# A nanobody against the helical face and edge strand of a BrnT toxin

A proline lay exposed on a helix of the target, a BrnT family toxin from Rhodobacterales, offering its nonpolar ring to the binder. Around it were hydrophobic helix residues, an N-terminal strand and an acidic loop. All structures and outcomes here, including every statement about binding, came from computation rather than experiment.

Target sequence: MRFSWDEAKREAVLAKHGIDFVDILPMFAGRLLVIPSHRDEPRWLAIGMVDGLEYAVVFTRRGDELRLISARRAKRNERRHYHAHEP

Starting nanobody, 118 residues: EVQLVESGGGLVQAGGSLRLSCAASGSSSLFPYLRWYRQAPGKQRELVASIAGDSIIYYVDSVKGRFTISRDNAENTLYLQMNSLKPEDTAVYYCWDKPSINDPNEYWGQGTQVTVSS

Computed backbone of the complex, before any changes:
Amino acid sequence: MRFSWDEAKREAVLAKHGIDFVDILPMFAGRLLVIPSHRDEPRWLAIGMVDGLEYAVVFTRRGDELRLISARRAKRNERRHYHAHEP
Amino acid sequence: EVQLVESGGGLVQAGGSLRLSCAASGSSSLFPYLRWYRQAPGKQRELVASIAGDSIIYYVDSVKGRFTISRDNAENTLYLQMNSLKPEDTAVYYCWDKPSINDPNEYWGQGTQVTVSS
């Protein structure tokens, strides 16, 4: 699985949320809750876990590549929804 | 306690290839979060490629399509295959390893020199 992002956006998200895109990539190796995030473009919101913490990531697909657009900690109701569907 | 040792660096002409290796020694295995960094003279150390587990892979734009990161769990070794090398790839290359993203401990190799002549 391959990833990309706009470097300026990575820096902005890191400054705003304290989250570096490269650090949260491992969440895509585990179970994800994926929902549509945008009506005009194929954007998705993924909820997943890294090191015991839940993250919410906006992404789009470019071929076999996932392009990260934004990242933050998952909100309380997103965390609840994510865990309600655990196997 | 984890010791990381890089090898495979050297002098190569532009357009050439090198394969870097990083092995853990002692009683430890490589941890799941593995990266290659590089540092050119007078520059800050920069990320080159990252692999988490066996399948979560990232490359910086300047090396996409030319470099391939991989790991071999049986040999306990991280690799970086570098093709179509350019003079701007000249740097000391370091492997990096971490048990989890939030672990305060990170482990660095001592580095291997890659020099690409025009």

Numbering is sequential along each chain and follows no antibody scheme. In the starting model, the binder's Tyr33 and Ala52 rested on that proline, target Pro26, and its Arg35 formed a salt bridge with target Asp23. CDR2 extended toward target Phe3 and Trp5, while CDR3 met target Val50 and Asp51. Each step mutated the binder and was compared with the working design, the best one up to that point.

## The helix and its borders

Step 1, Tyr58His in CDR2, was predicted to be damaging and was set aside. Histidine still lay against target Trp5 and Leu25, but binder Arg35 lost touch with target Val22, and the salt bridge from binder Lys64 to target Glu65 opened. The smaller ring may have seated the binder differently.

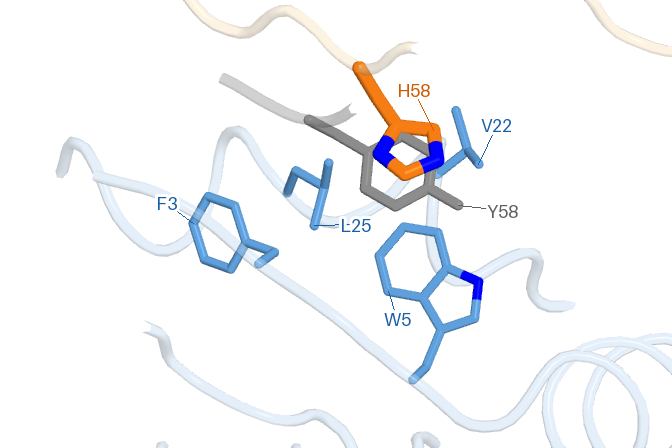
Tyr58His beside target Phe3, Trp5, Val22 and Leu25, with the old side chain gray, the new one orange and target residues blue. These views use one predicted model apiece and draw its polar contacts as dashes; only those that persist from model to model count as bonds in the text.

Step 2 introduced Ala52Tyr, also in CDR2, for a large predicted gain, and the variant became the working design. Both residues touched target Pro26, but alanine offered only a methyl group. An aromatic face can cover much of a proline ring and interact favorably with its C–H bonds, which probably explained the improvement.

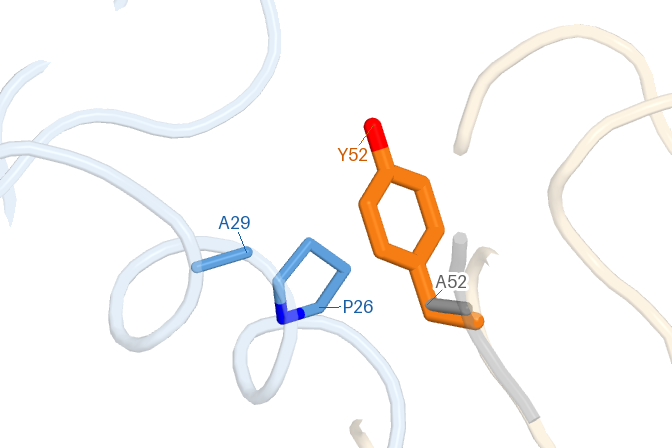
Ala52Tyr with target Pro26 and Ala29.

In step 3, Tyr33Phe/Ile101Lys scored about level with the working design and was not kept. In CDR1, phenylalanine stayed on target Pro26 and reached Asp23, but lacked the hydroxyl that had bonded to Asp51. In CDR3, lysine only grazed Asp51, whereas isoleucine had leaned on Asp23 and made a backbone hydrogen bond to Asp51. A positive charge near these acids brought no evident net benefit.

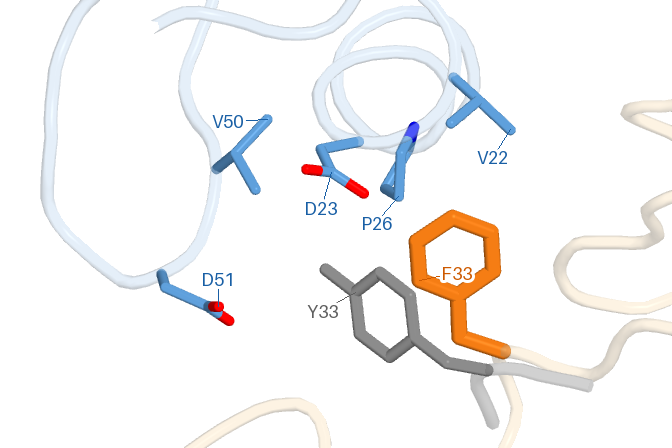
Tyr33Phe with target Val22, Asp23, Pro26, Val50 and Asp51.

The CDR2 combination Ser50Ile/Tyr52Ala/Tyr59Asp, step 4, was expected to hurt severely and was discarded. No reliable placement of the binder emerged. Previously, Ser50 had brushed target Val22, Tyr52 had covered Pro26, and Tyr59 had made no consistent contact. Removing the ring at 52 was a plausible cause, given step 2, but the other mutations could have contributed.

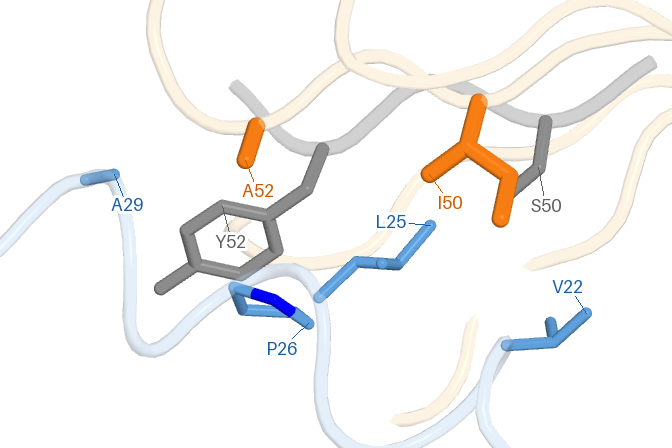
Tyr52Ala and Ser50Ile with target Val22, Leu25, Pro26 and Ala29.

Tyr52Pro was a predicted loss in step 5, so tyrosine stayed. Proline touched target Val22 and Asp23 as well as Pro26, but in a shifted pose. Binder Arg35 gained a salt bridge to target Asp20 while approaching the like charge of Arg10, and binder Tyr33 moved from Pro26 to Asp23. The backbone bond from binder Ser55 to target Met1 and the Lys64 salt bridge both disappeared. A compact, rigid ring apparently could not replace the broad aromatic one.

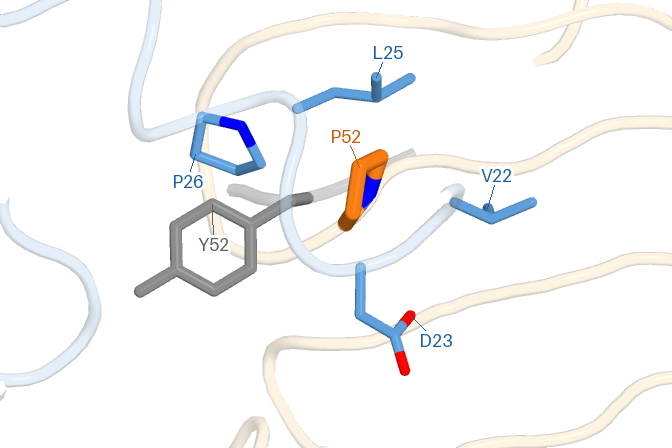
Tyr52Pro with target Val22, Asp23, Leu25 and Pro26, the old binder superimposed on the new pose.

Step 6, Tyr33Met/Ile101Phe, was predicted to be tolerated, leaving the working design unchanged. Methionine gave up tyrosine's contacts with target Pro26 and Asp51 and merely skimmed Asp23. Phenylalanine preserved the contacts of Ile101 and added target Val50, while binder Ser100 and Asn102 gained hydrogen bonds to Asp51. A closer CDR3 fit may have offset what CDR1 surrendered.

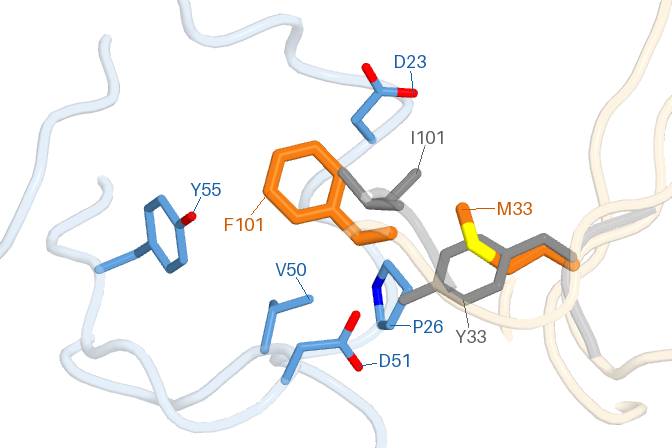
Ile101Phe and Tyr33Met with target Asp23, Pro26, Val50, Asp51 and Tyr55.

## The edge strand and the acidic loop

Ser55Asn/Tyr58His/Asn102Arg, in step 7, was predicted to be advantageous and was carried forward whole. Asn55 retained the backbone pairing with target Met1. His58 stayed against target Trp5, exchanging tyrosine's hydrogen bond to that residue for one to the Phe3 backbone. In CDR3, where asparagine had scarcely reached target Asp51 and Leu53, the longer arginine bonded to the Asp51 backbone and lay along Leu53.

Binder Ile57 also settled against target Arg2, although Tyr33 lost its bond to Asp51 and framework Leu47 left Val22. No single mutation could be credited. Tyr58His had scored below the starting design when made alone, so its effect may have depended on its surroundings, or its companions may have outweighed it.

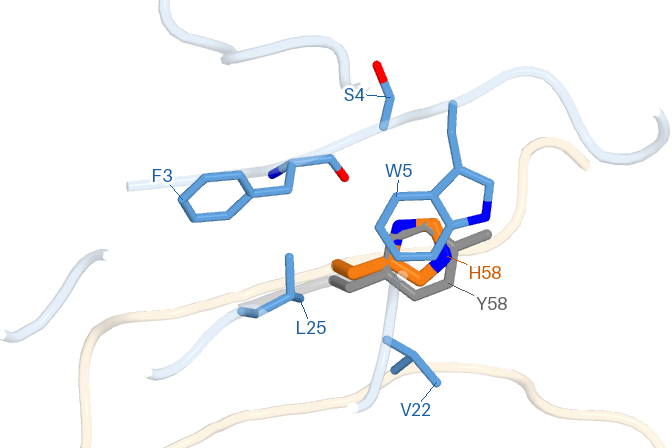
Tyr58His with target Phe3, Ser4, Trp5, Val22 and Leu25.

Step 8 made Arg102Lys, which scored neither above nor below the working design, and arginine remained. Lysine kept the contact with target Leu53 but not the bond to the Asp51 backbone, and binder Leu47 returned to Val22. The long, partly aliphatic chain common to both residues may have mattered more than that bond.

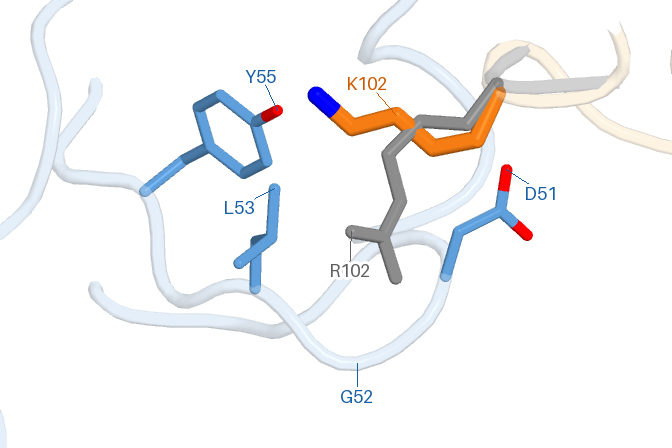
Arg102Lys with target Asp51, Gly52, Leu53 and Tyr55.

Tyr33Phe, made alone in step 9, was expected neither to help nor to hurt and was not adopted. The ring still sat on target Pro26, and binder Arg102 added packing and a backbone hydrogen bond with Asp51. The hydroxyl, which no longer had a target partner in the working design, appeared dispensable.

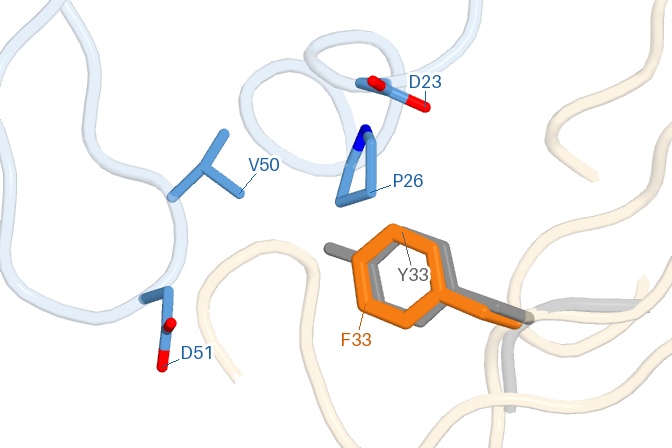
Tyr33Phe with target Asp23, Pro26, Val50 and Asp51.

Step 10, Tyr52Gln/Ile101Thr, scored far below the working design and was dropped. The variant could not be positioned with confidence. Tyr52 had spanned target Pro26 and Ala29, and Ile101 had lain on Asp23 and Val50 with a backbone bond to Asp51. Both replacements reduced nonpolar surface. Earlier steps made the lost aromatic ring the likelier cause, though this pair could not establish it.

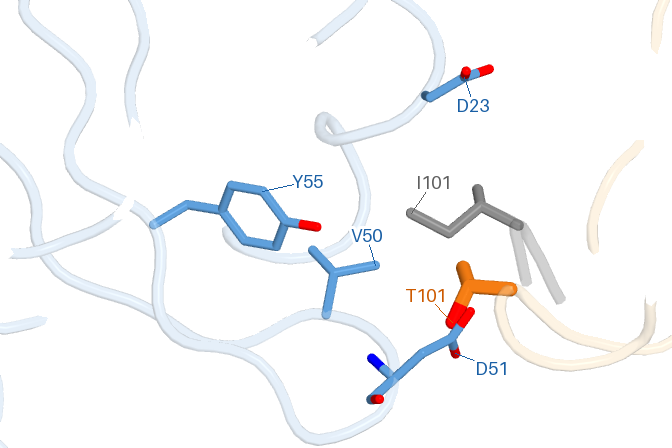
Ile101Thr with target Asp23, Val50, Asp51 and Tyr55, the variant superimposed on the earlier design's pose.

With Ile57Gly/Ser100Ile, step 11 produced a large predicted loss and was likewise abandoned. Gly57 kept the backbone hydrogen bonds to target Met1 and Phe3 but had no side chain to lay on Arg2. Ile100 pressed against target Asp51, which serine had only brushed, and binder Leu47 regained Val22. Glycine may have loosened the paired strand, since isoleucine favors an extended backbone, or the hydrocarbon at 100 may have shielded a carboxylate from water.

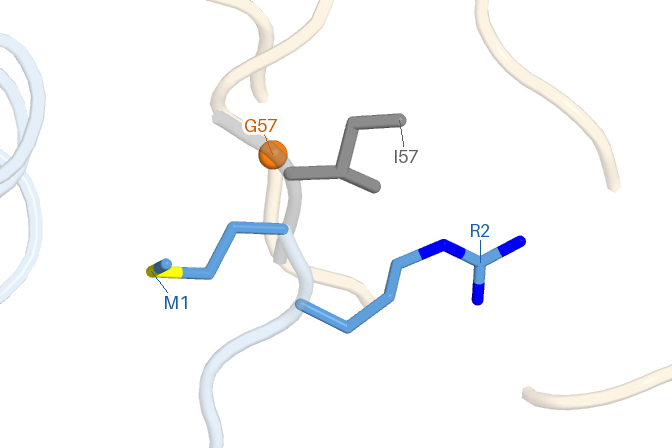
Ile57Gly with target Met1 and Arg2.

## Around Val22, Asp23 and Trp5

Step 12, Ser50Leu/Tyr59Leu, was expected to hurt and was not retained. Leu50 made fuller contact with target Val22 and Leu25 than serine had, while Leu59 lost the contact that tyrosine by then made with Arg2. Either crowding at the helix or uncovering the arginine could have outweighed the added hydrophobic packing.

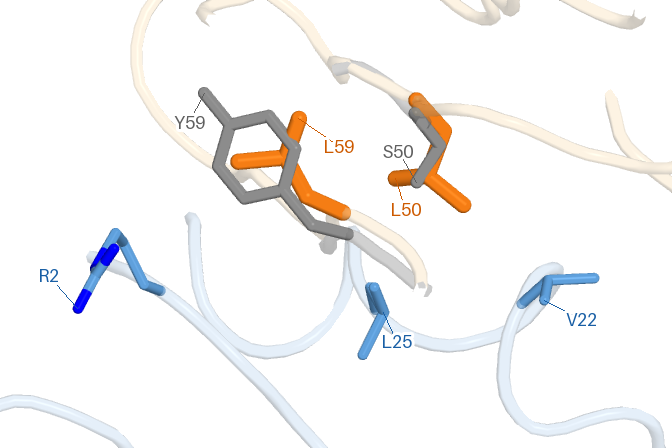
Ser50Leu and Tyr59Leu with target Arg2, Val22 and Leu25.

Ser50Thr was predicted to be tolerated in step 13, and serine was left in place. Threonine rested on target Val22, turning a glancing contact into a definite one. There seemed to be room for its extra methyl group, but little reward for filling it.

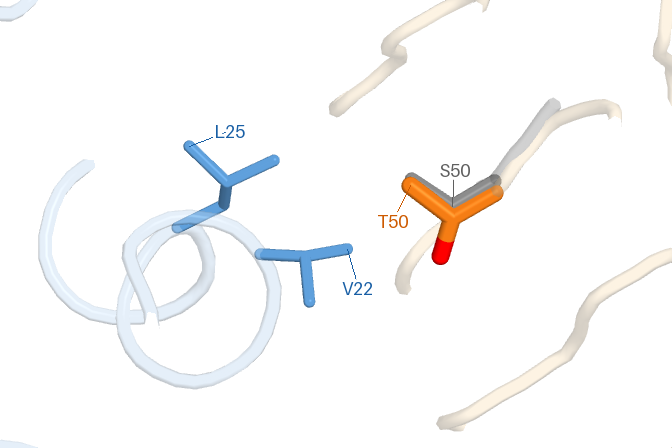
Ser50Thr with target Val22 and Leu25.

In step 14, Tyr33Gly/Pro99Lys scored above the working design and replaced it. Glycine abandoned target Pro26, and neither proline nor lysine at 99 in CDR3 touched the target consistently. The gains lay elsewhere: binder Ser100 and the Arg102 backbone bonded to target Asp51, and Leu47 met Val22 again. Removing a bulky ring and a backbone constraint may have let CDR3 settle, but the mutated residues' own contacts did not explain the result.

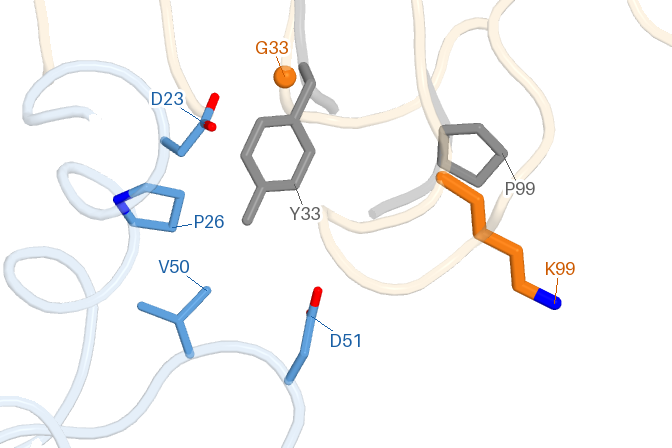
Tyr33Gly and Pro99Lys with target Asp23, Pro26, Val50 and Asp51.

Step 15, Ser100Asn/Ile101Asn, brought no predicted gain or loss and was passed over. Asn100 stayed against target Asp51 without serine's hydrogen bond. Asn101 kept the backbone bond to Asp51 and traded isoleucine's packing on Asp23, Val50 and Asp51 for a bond to the Asp23 backbone. Binder Arg102 lost its own backbone bond to Asp51 and its contact with Leu53. This polar margin apparently accepted more than one arrangement.

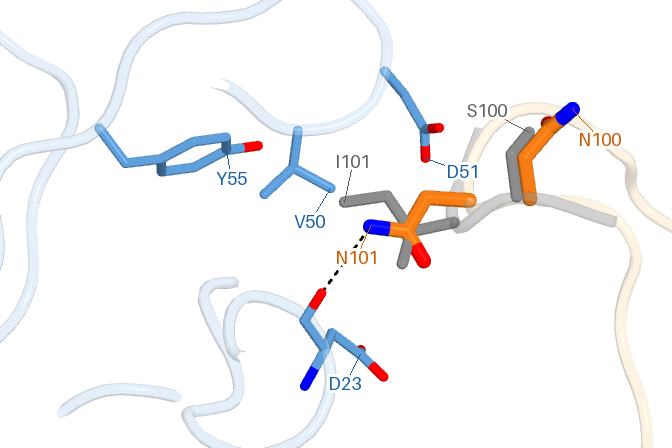
Ile101Asn and Ser100Asn with target Asp23, Val50, Asp51 and Tyr55.

His58Ile, step 16, was predicted to be severely damaging, and histidine was kept. Isoleucine still touched target Trp5 but could not hydrogen-bond to the Phe3 backbone, and binder Ile57 lost contact with Arg2. The position seemed to need a flat ring with a polar group, as both histidine and tyrosine had provided.

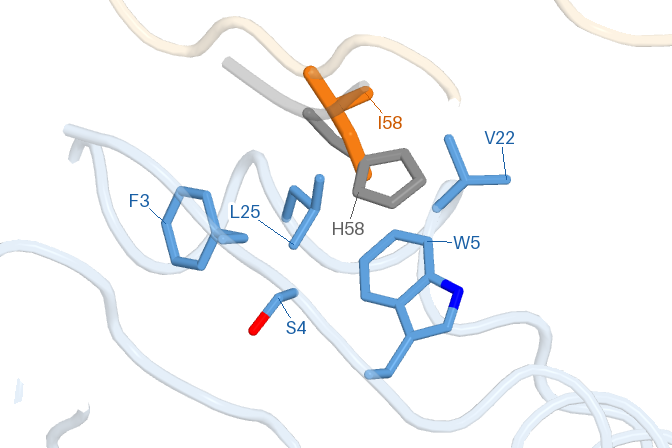
His58Ile with target Phe3, Ser4, Trp5, Val22 and Leu25.

## The assembled interface

The best design was that of step 14, carrying Tyr33Gly/Ala52Tyr/Ser55Asn/Tyr58His/Pro99Lys/Asn102Arg. It scored far above the starting nanobody, and its interface was modelled with confidence.

Final sequence: EVQLVESGGGLVQAGGSLRLSCAASGSSSLFPGLRWYRQAPGKQRELVASIYGDNIIHYVDSVKGRFTISRDNAENTLYLQMNSLKPEDTAVYYCWDKKSIRDPNEYWGQGTQVTVSS

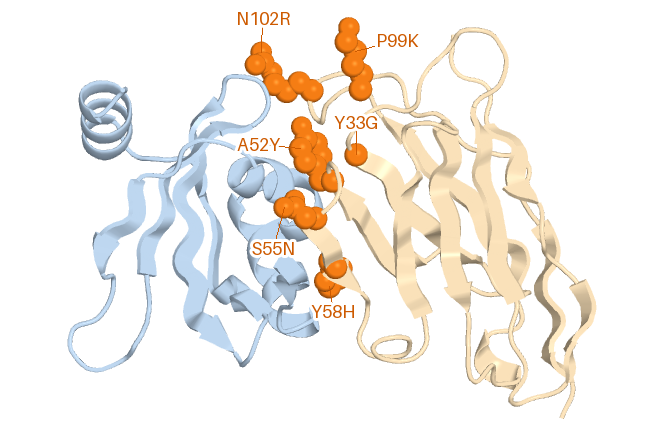
The whole final complex, target pale blue and binder pale orange, with side chains that differ from the start as orange spheres.

The predictions favored an aromatic residue at binder position 52, covering target Pro26 and Ala29. Beside it, CDR2 paired with the target's edge strand through the backbones of Asn55 and Ile57, with Ile57 also lying on Arg2 and a polar ring at 58 against Trp5. Hydrophobic Ile56 nestled among target Phe3, Leu25, Phe28 and Ala29. It was never varied, nor were Leu47 on target Val22 and the salt bridges from Arg35 to Asp23 and Lys64 to Glu65.

At the Asp51 loop, the models favored backbone hydrogen bonds from CDR3, a small polar residue at 100 and a long basic one at 102. Position 101 accepted varied chemistry, 33 needed no ring, and serine or threonine sufficed at 50. The clearest things to avoid were alanine or proline at 52 and isoleucine at 58. Glutamine at 52, glycine at 57, bulky hydrophobic residues at 50 or 100, threonine at 101 and replacements for Tyr59 also warranted caution, although their predicted losses came only in combinations.